Fitting a nanobody to an ABM domain

A lone tryptophan sits on one strand of an ABM domain-containing protein from Rhodobacterales, amid a site made of strands, helices and loops. That protein is our target, and the binder is a 116-residue nanobody. Every structure here is a prediction, and every effect on binding is judged by computation, with nothing measured.

The target sequence: MAQMMNCIKFKPKAGSHDALYKAIAIYLRDYPLPETVRLSAHDIGDGEHALIGFWGDLEDLADVLSNRIDNRFSDVIKPFVTPYPSGDEFQSFSGPGIDYNAFLESDD

The starting nanobody: QVQLQESGGGLVQPGGSLRLSCAASGDISRLEILGWYRQSPGKQRELVATIFRSGYEYHVYSVKGRFTISRENAKNAWYLQMNSLKPEDTGVYYCHAYKSIFTHSWGQGTQVTVSS

Numbering runs sequentially along each chain, with no antibody scheme. The tryptophan is target W55, and the nanobody's CDR3 loop starts out against it. Each round makes one change to the nanobody and compares it with the working design, the best so far.

Y56, in CDR2, rests on target P96. Does Y56L come out better, worse or tied? Better, in the prediction, and it joins the working design. Leucine keeps the proline contact, while binder T50 reaches target L58 and binder Y98 gains hydrogen bonds to target N6 and S94. A smaller nonpolar side chain may let the nanobody settle closer.

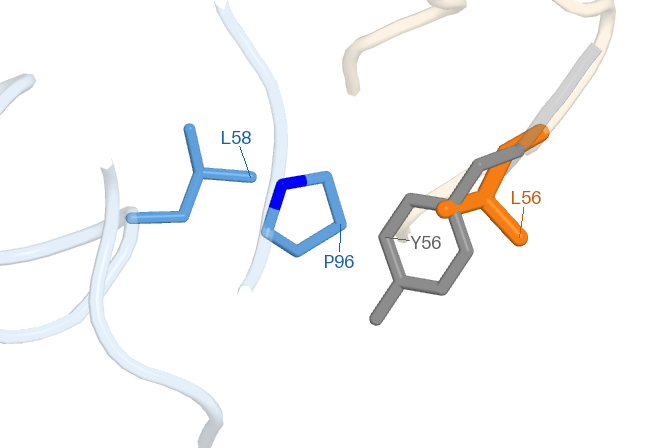
Y56L beside target L58 and P96, with the old side chain in gray, the new one in orange and target residues in blue. In every panel, a dashed line is a polar contact in that particular model; some don't hold up in repeat predictions, and the text doesn't count them.

Y58, also in CDR2, lies against target M1, L58 and E59 and hydrogen-bonds to E59. Is the Y58D version a better binder? No, it is predicted to be poorer. Aspartate only grazes target L58, and binder E32 loses contacts along the target's S92 to S94 strand. The short acid probably cannot cover the same surface, and E59 may repel it.

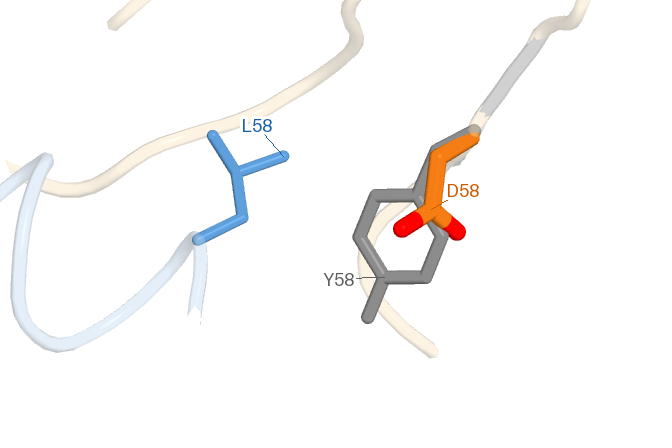
Y58D near target L58, with the old binder laid onto the new pose.

Y98, in CDR3, hydrogen-bonds to target N6 and S94 and leans on L61 and L65. What does Y98W do to predicted affinity? It falls. Tryptophan touches target N6, W55, L61 and S94, but both hydrogen bonds and the L65 contact go, and binder F52 leaves target L58. In this loop, the larger ring seems to fit only by disturbing other contacts.

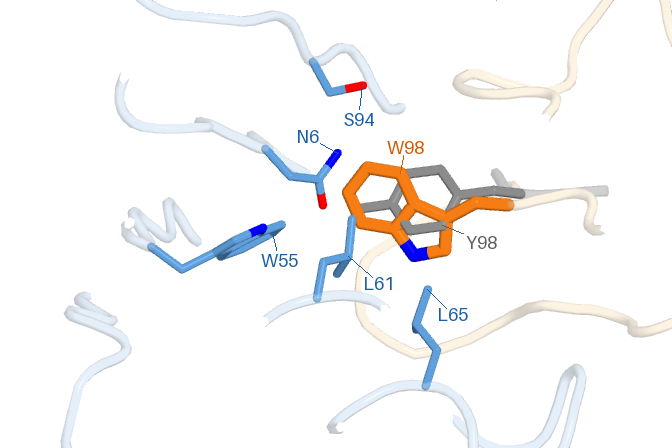
Y98W among target N6, W55, L61, L65 and S94.

K99, in CDR3, bonds through its backbone to target S92, and in the starting model it also pairs with D88. Should we expect K99E to improve the binder? No, expect a steep decline. The variant yields no reliable model of the complex, so there are no new contacts to read. Placing a negative charge near the acidic D88 is a plausible cause.

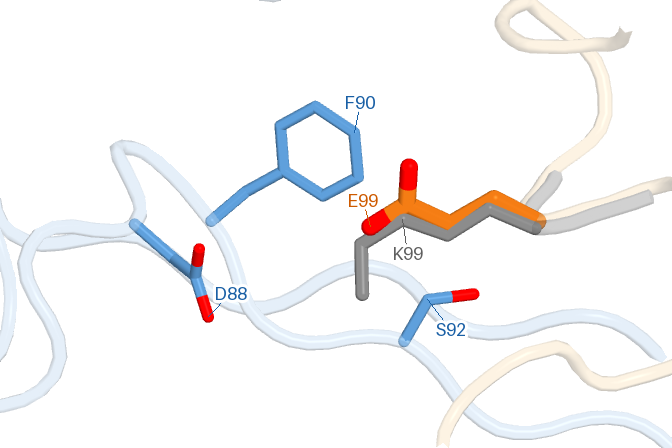
K99E with target D88, F90 and S92.

S100, next along CDR3, touches target I8. How would binding shift with S100G? It is predicted to strengthen, and the change is kept. Glycine only brushes target N6, I8 and F90, but binder E32 gains hydrogen bonds to target S92 and S94, and binder R53 gains one to the S92 backbone. Removing the side chain may give the loop room or flexibility to seat differently.

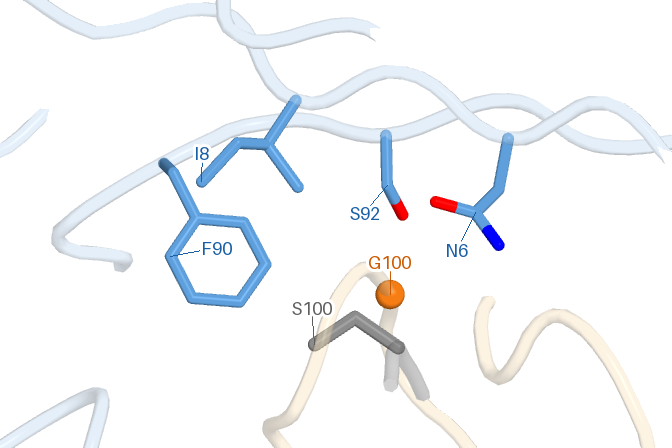
S100G near target N6, I8, F90 and S92.

Binder Y98 now hydrogen-bonds to target N6 and sits against N6, L61 and L65. Where does Y98K rank against the working design? Far lower in the prediction, with no trustworthy placement on the target. Lysine probably suits the two leucines poorly, since it offers a charge and a thin chain in place of a flat ring.

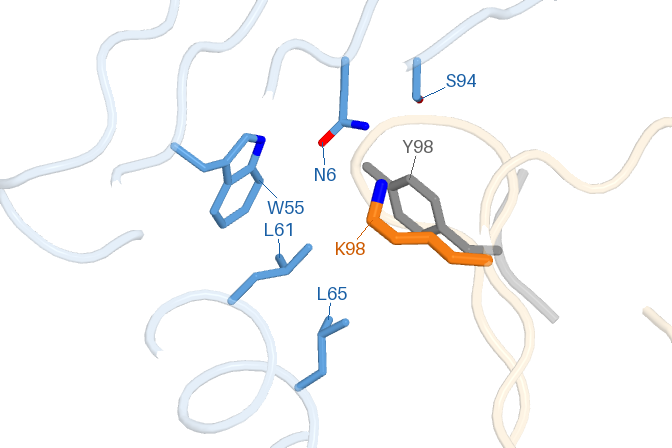
Y98K with target N6, W55, L61, L65 and S94.

The same tyrosine, with those same contacts, now has glycine two places along. Does Y98W make a better binder in this setting? Yes, the prediction favors it, and it is carried forward. Tryptophan gives up the hydrogen bond but holds target N6, L61 and L65, while binder H96 gains target L65 and binder I101 gains W55. Only S100G separates this attempt from the earlier one, which suggests that glycine lets the loop accommodate the larger ring.

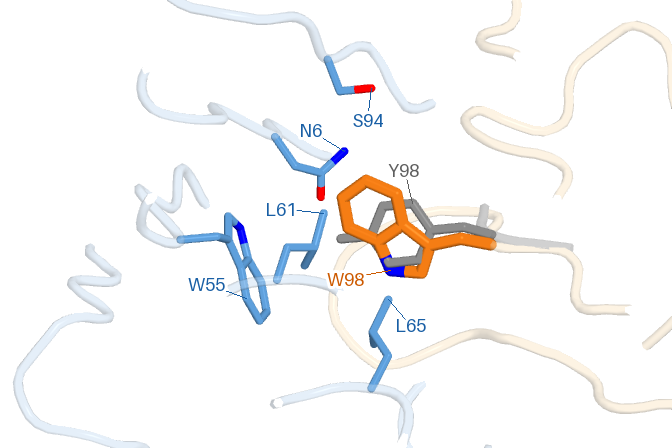
Y98W in the glycine-containing loop, with target N6, W55, L61, L65 and S94.

I33, in CDR1, makes only glancing contact with target M4, L58 and L61. Which way does predicted affinity move with I33L? It rises, and the working design takes the change. Leucine itself still only skims target L58 and L61, so its own contacts do not explain the gain. Binder W98 adds target S94 and binder W106 adds I69, hinting at an indirect adjustment in fit.

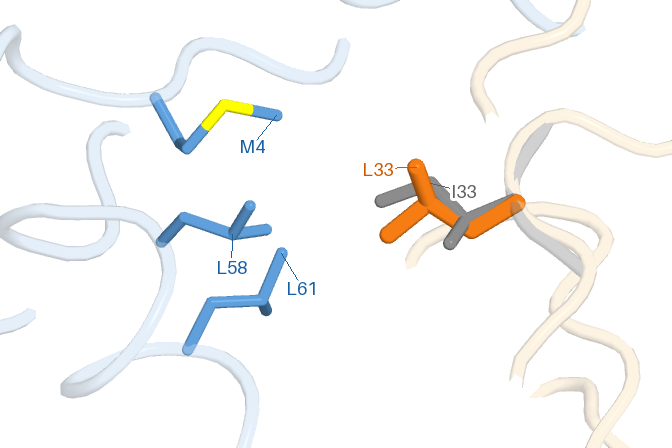
I33L near target M4, L58 and L61.

Binder W98 now spans target N6, L61, L65 and S94. If we introduce W98S, should we expect an improvement? No, a large drop is predicted. Serine makes no lasting contact, and binder Y37, T50 and Y58 each lose a partner. So small a side chain presumably leaves a gap between the target's strands and its helix.

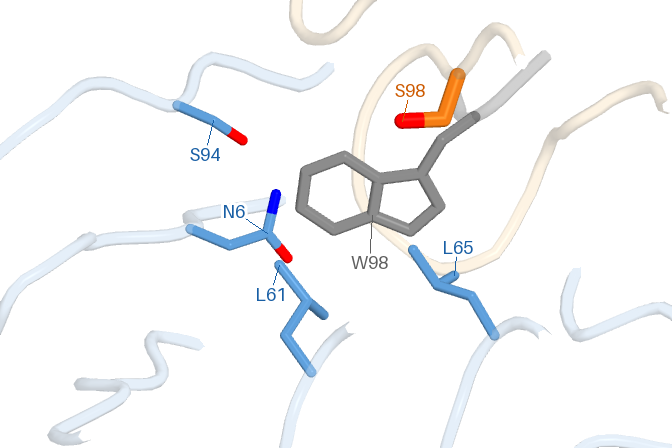
W98S among target N6, L61, L65 and S94.

R53, in CDR2, hydrogen-bonds to the backbone of target S92. How would binding respond to R53Q? It is predicted to weaken sharply. Glutamine finds no stable partner, binder E32 rearranges its hydrogen bonds, and binder K99 loses both its salt bridge to target D88 and its bond to S92. Arginine's reach and charge may help hold this edge of the interface in place.

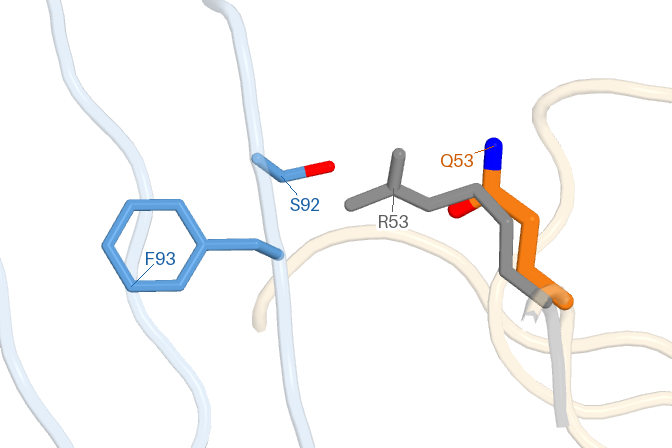
R53Q beside target S92 and F93.

I101, in CDR3, nestles among target I8, L51, W55 and F73, its backbone bonded to N6. Is I101M a win, a loss or a tie? A predicted tie, so isoleucine stays. Methionine keeps all of this and also touches target L39 and I52, while binder H104 loses a hydrogen bond to the target's D70 backbone. The pocket appears to accept either nonpolar side chain, and extra contacts bring no clear benefit.

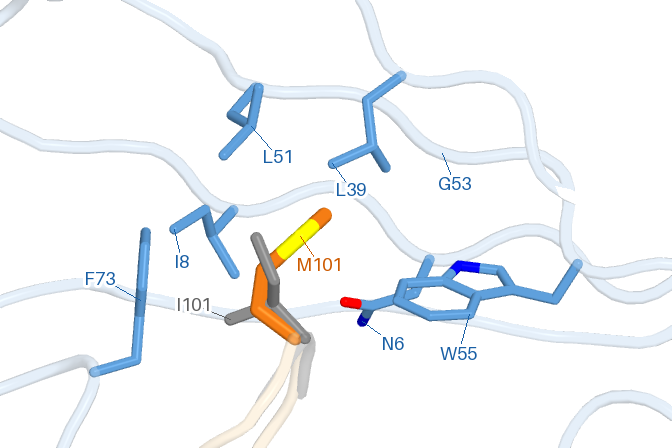
I101M among target N6, I8, L39, L51, W55 and F73.

F102, its neighbor in CDR3, meets target Y27, L33, W55, V64 and R68. Does F102W give the better binder? No, the modelled binder is poorer. Tryptophan picks up target L28 but loses V64 and R68, and binder W106 slips off target I69. The wider ring probably has to sit differently in a space that suits phenylalanine.

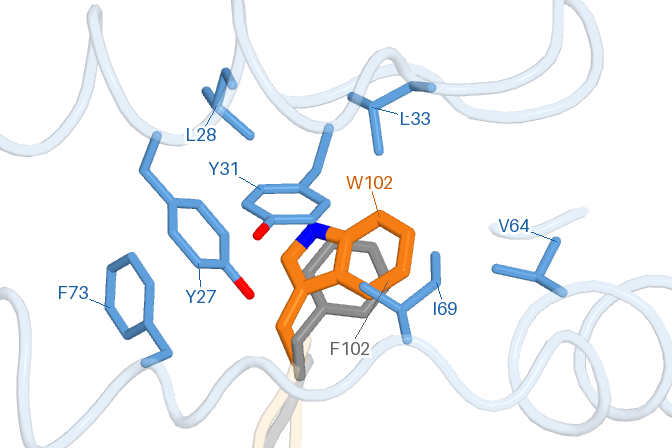
F102W with target Y27, L28, L33, V64, I69 and F73.

Binder Y58 still covers target M1, L58 and E59 and bonds to E59. What happens to predicted affinity with Y58Q? It falls. Glutamine retains only target L58, which binder F52 now loses. Since this neutral replacement suffers as aspartate did, charge is unlikely to be the whole story, and tyrosine's ring and far-reaching hydroxyl probably matter.

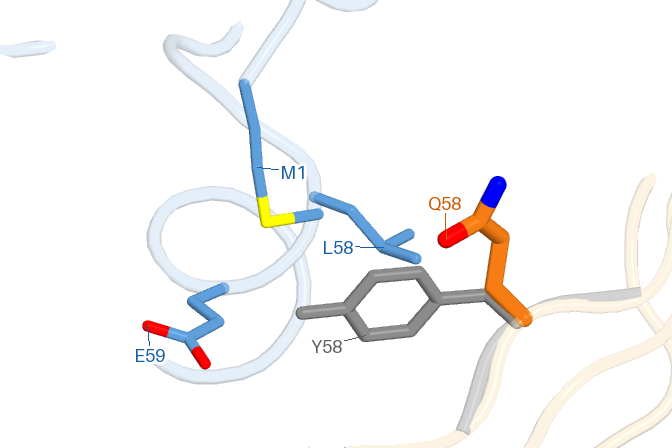
Y58Q beside target M1, L58 and E59.

Binder W98 lies against target N6, L61, L65 and S94. Should we expect a gain from W98Y, which restores the starting residue? No, expect a decline. Tyrosine keeps the first three but misses S94, while binder H96 loses target L65 and binder I101 loses W55. With G100 present, tryptophan again appears to support the surrounding contacts better.

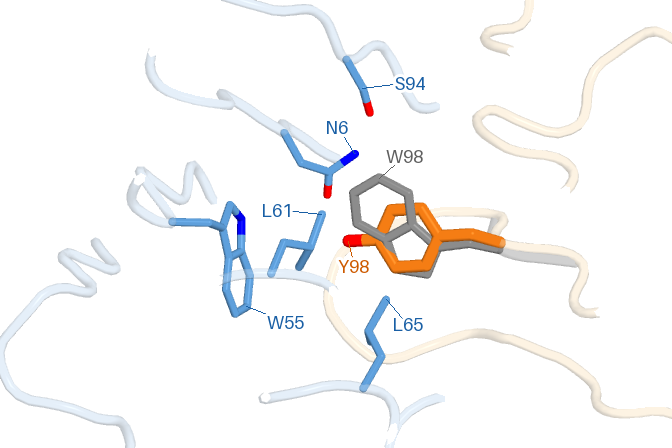
W98Y among target N6, W55, L61, L65 and S94.

Binder G100 sits lightly by target N6, F90 and S92. How would G100N shift binding? It is predicted to weaken greatly. Asparagine presses on target I8, F90 and S92, but binder K99 loses F90, and binder Y37 and Y58 lose contacts on the target's helix. With serine also trailing glycine, a side chain here seems to hinder the loop's fit.

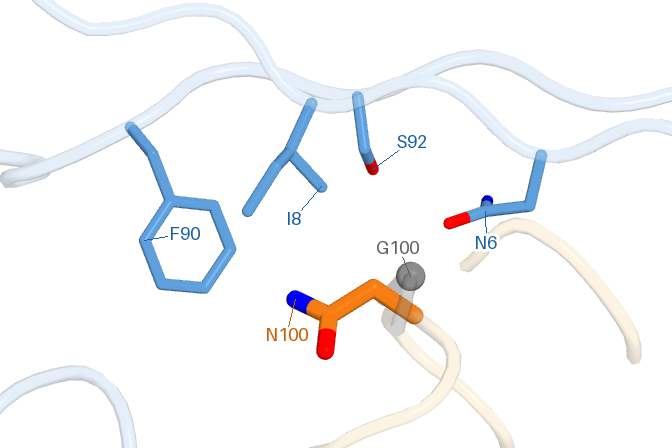
G100N near target N6, I8, F90 and S92.

Binder R53 still has its hydrogen bond to the target's S92 backbone. Does R53M land above, below or level with the working design? Far below, in the prediction. Methionine keeps no consistent contact, and binder E32 again loses its bond to the target's S94 backbone. Neither a polar nor a long nonpolar substitute serves, which points to arginine's charged, hydrogen-bonding tip.

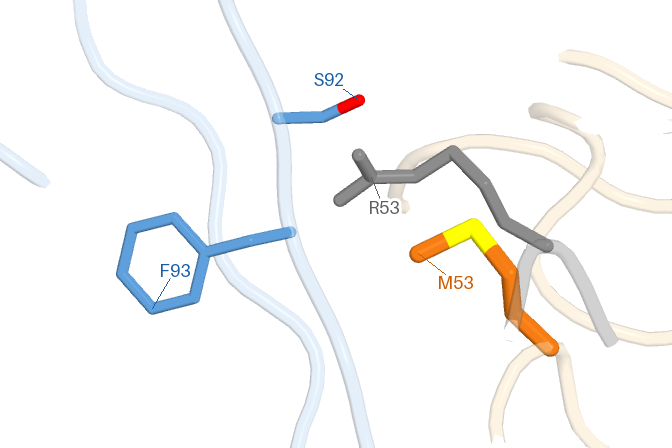
R53M beside target S92 and F93.

Binder W98 remains in touch with target N6, L61, L65 and S94. Is the W98F version a stronger binder? No, it is predicted to be weaker. Phenylalanine reaches only N6 and L65, and binder I101 loses target W55. Both single rings fare less badly than serine, suggesting that an aromatic surface helps and that tryptophan's breadth best fills this space when G100 is present.

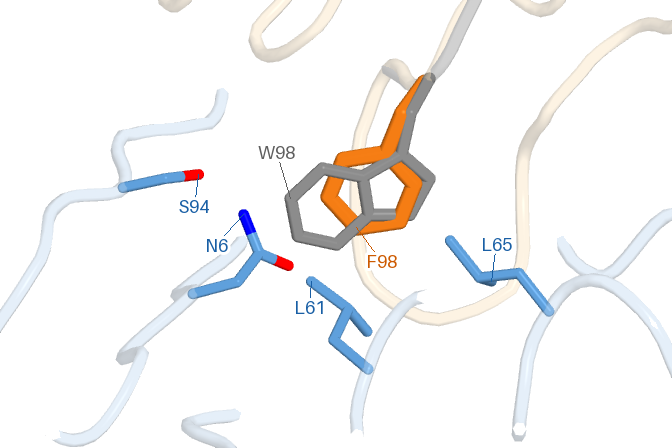
W98F among target N6, L61, L65 and S94.

The best design overall carries I33L+Y56L+Y98W+S100G. It is predicted to bind far better than the starting nanobody, and its interface is modelled with confidence.

Its sequence: QVQLQESGGGLVQPGGSLRLSCAASGDISRLELLGWYRQSPGKQRELVATIFRSGLEYHVYSVKGRFTISRENAKNAWYLQMNSLKPEDTGVYYCHAWKGIFTHSWGQGTQVTVSS

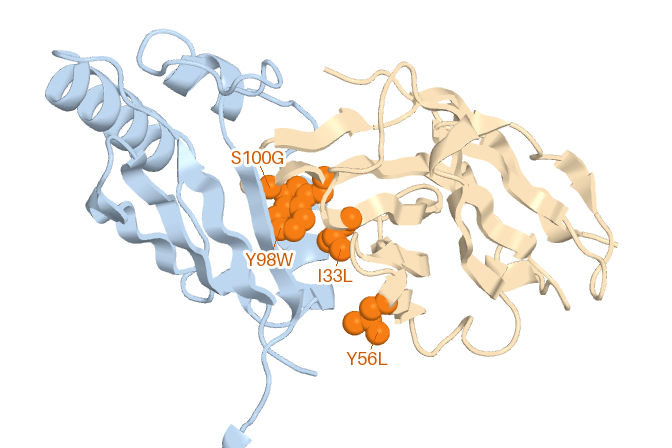
The final complex, with the target in pale blue, the binder in pale orange and the side chains that differ from the start as orange spheres.

So what does this target want? The predictions favor a nonpolar CDR3 core. Binder position 98 does best with tryptophan across target N6, L61, L65 and S94, provided position 100 is glycine. Position 101 takes isoleucine or methionine against target I8, L51, W55 and F73, and position 102 prefers phenylalanine to tryptophan beside target Y27 and L33. Leucine is favored at binder 56, on target P96, and at binder 33, for less obvious reasons.

Around that core, the predictions favor a few specific polar partners: binder R53 for the target's S92 backbone, K99 for target D88, and Y58 for target L58 and E59. Binder E32, F52 and H104 also contribute contacts, though none is varied here. The models argue against a small or charged residue at binder 98, an acid at 99, a side chain at 100, and trading away the arginine at 53 or the tyrosine at 58.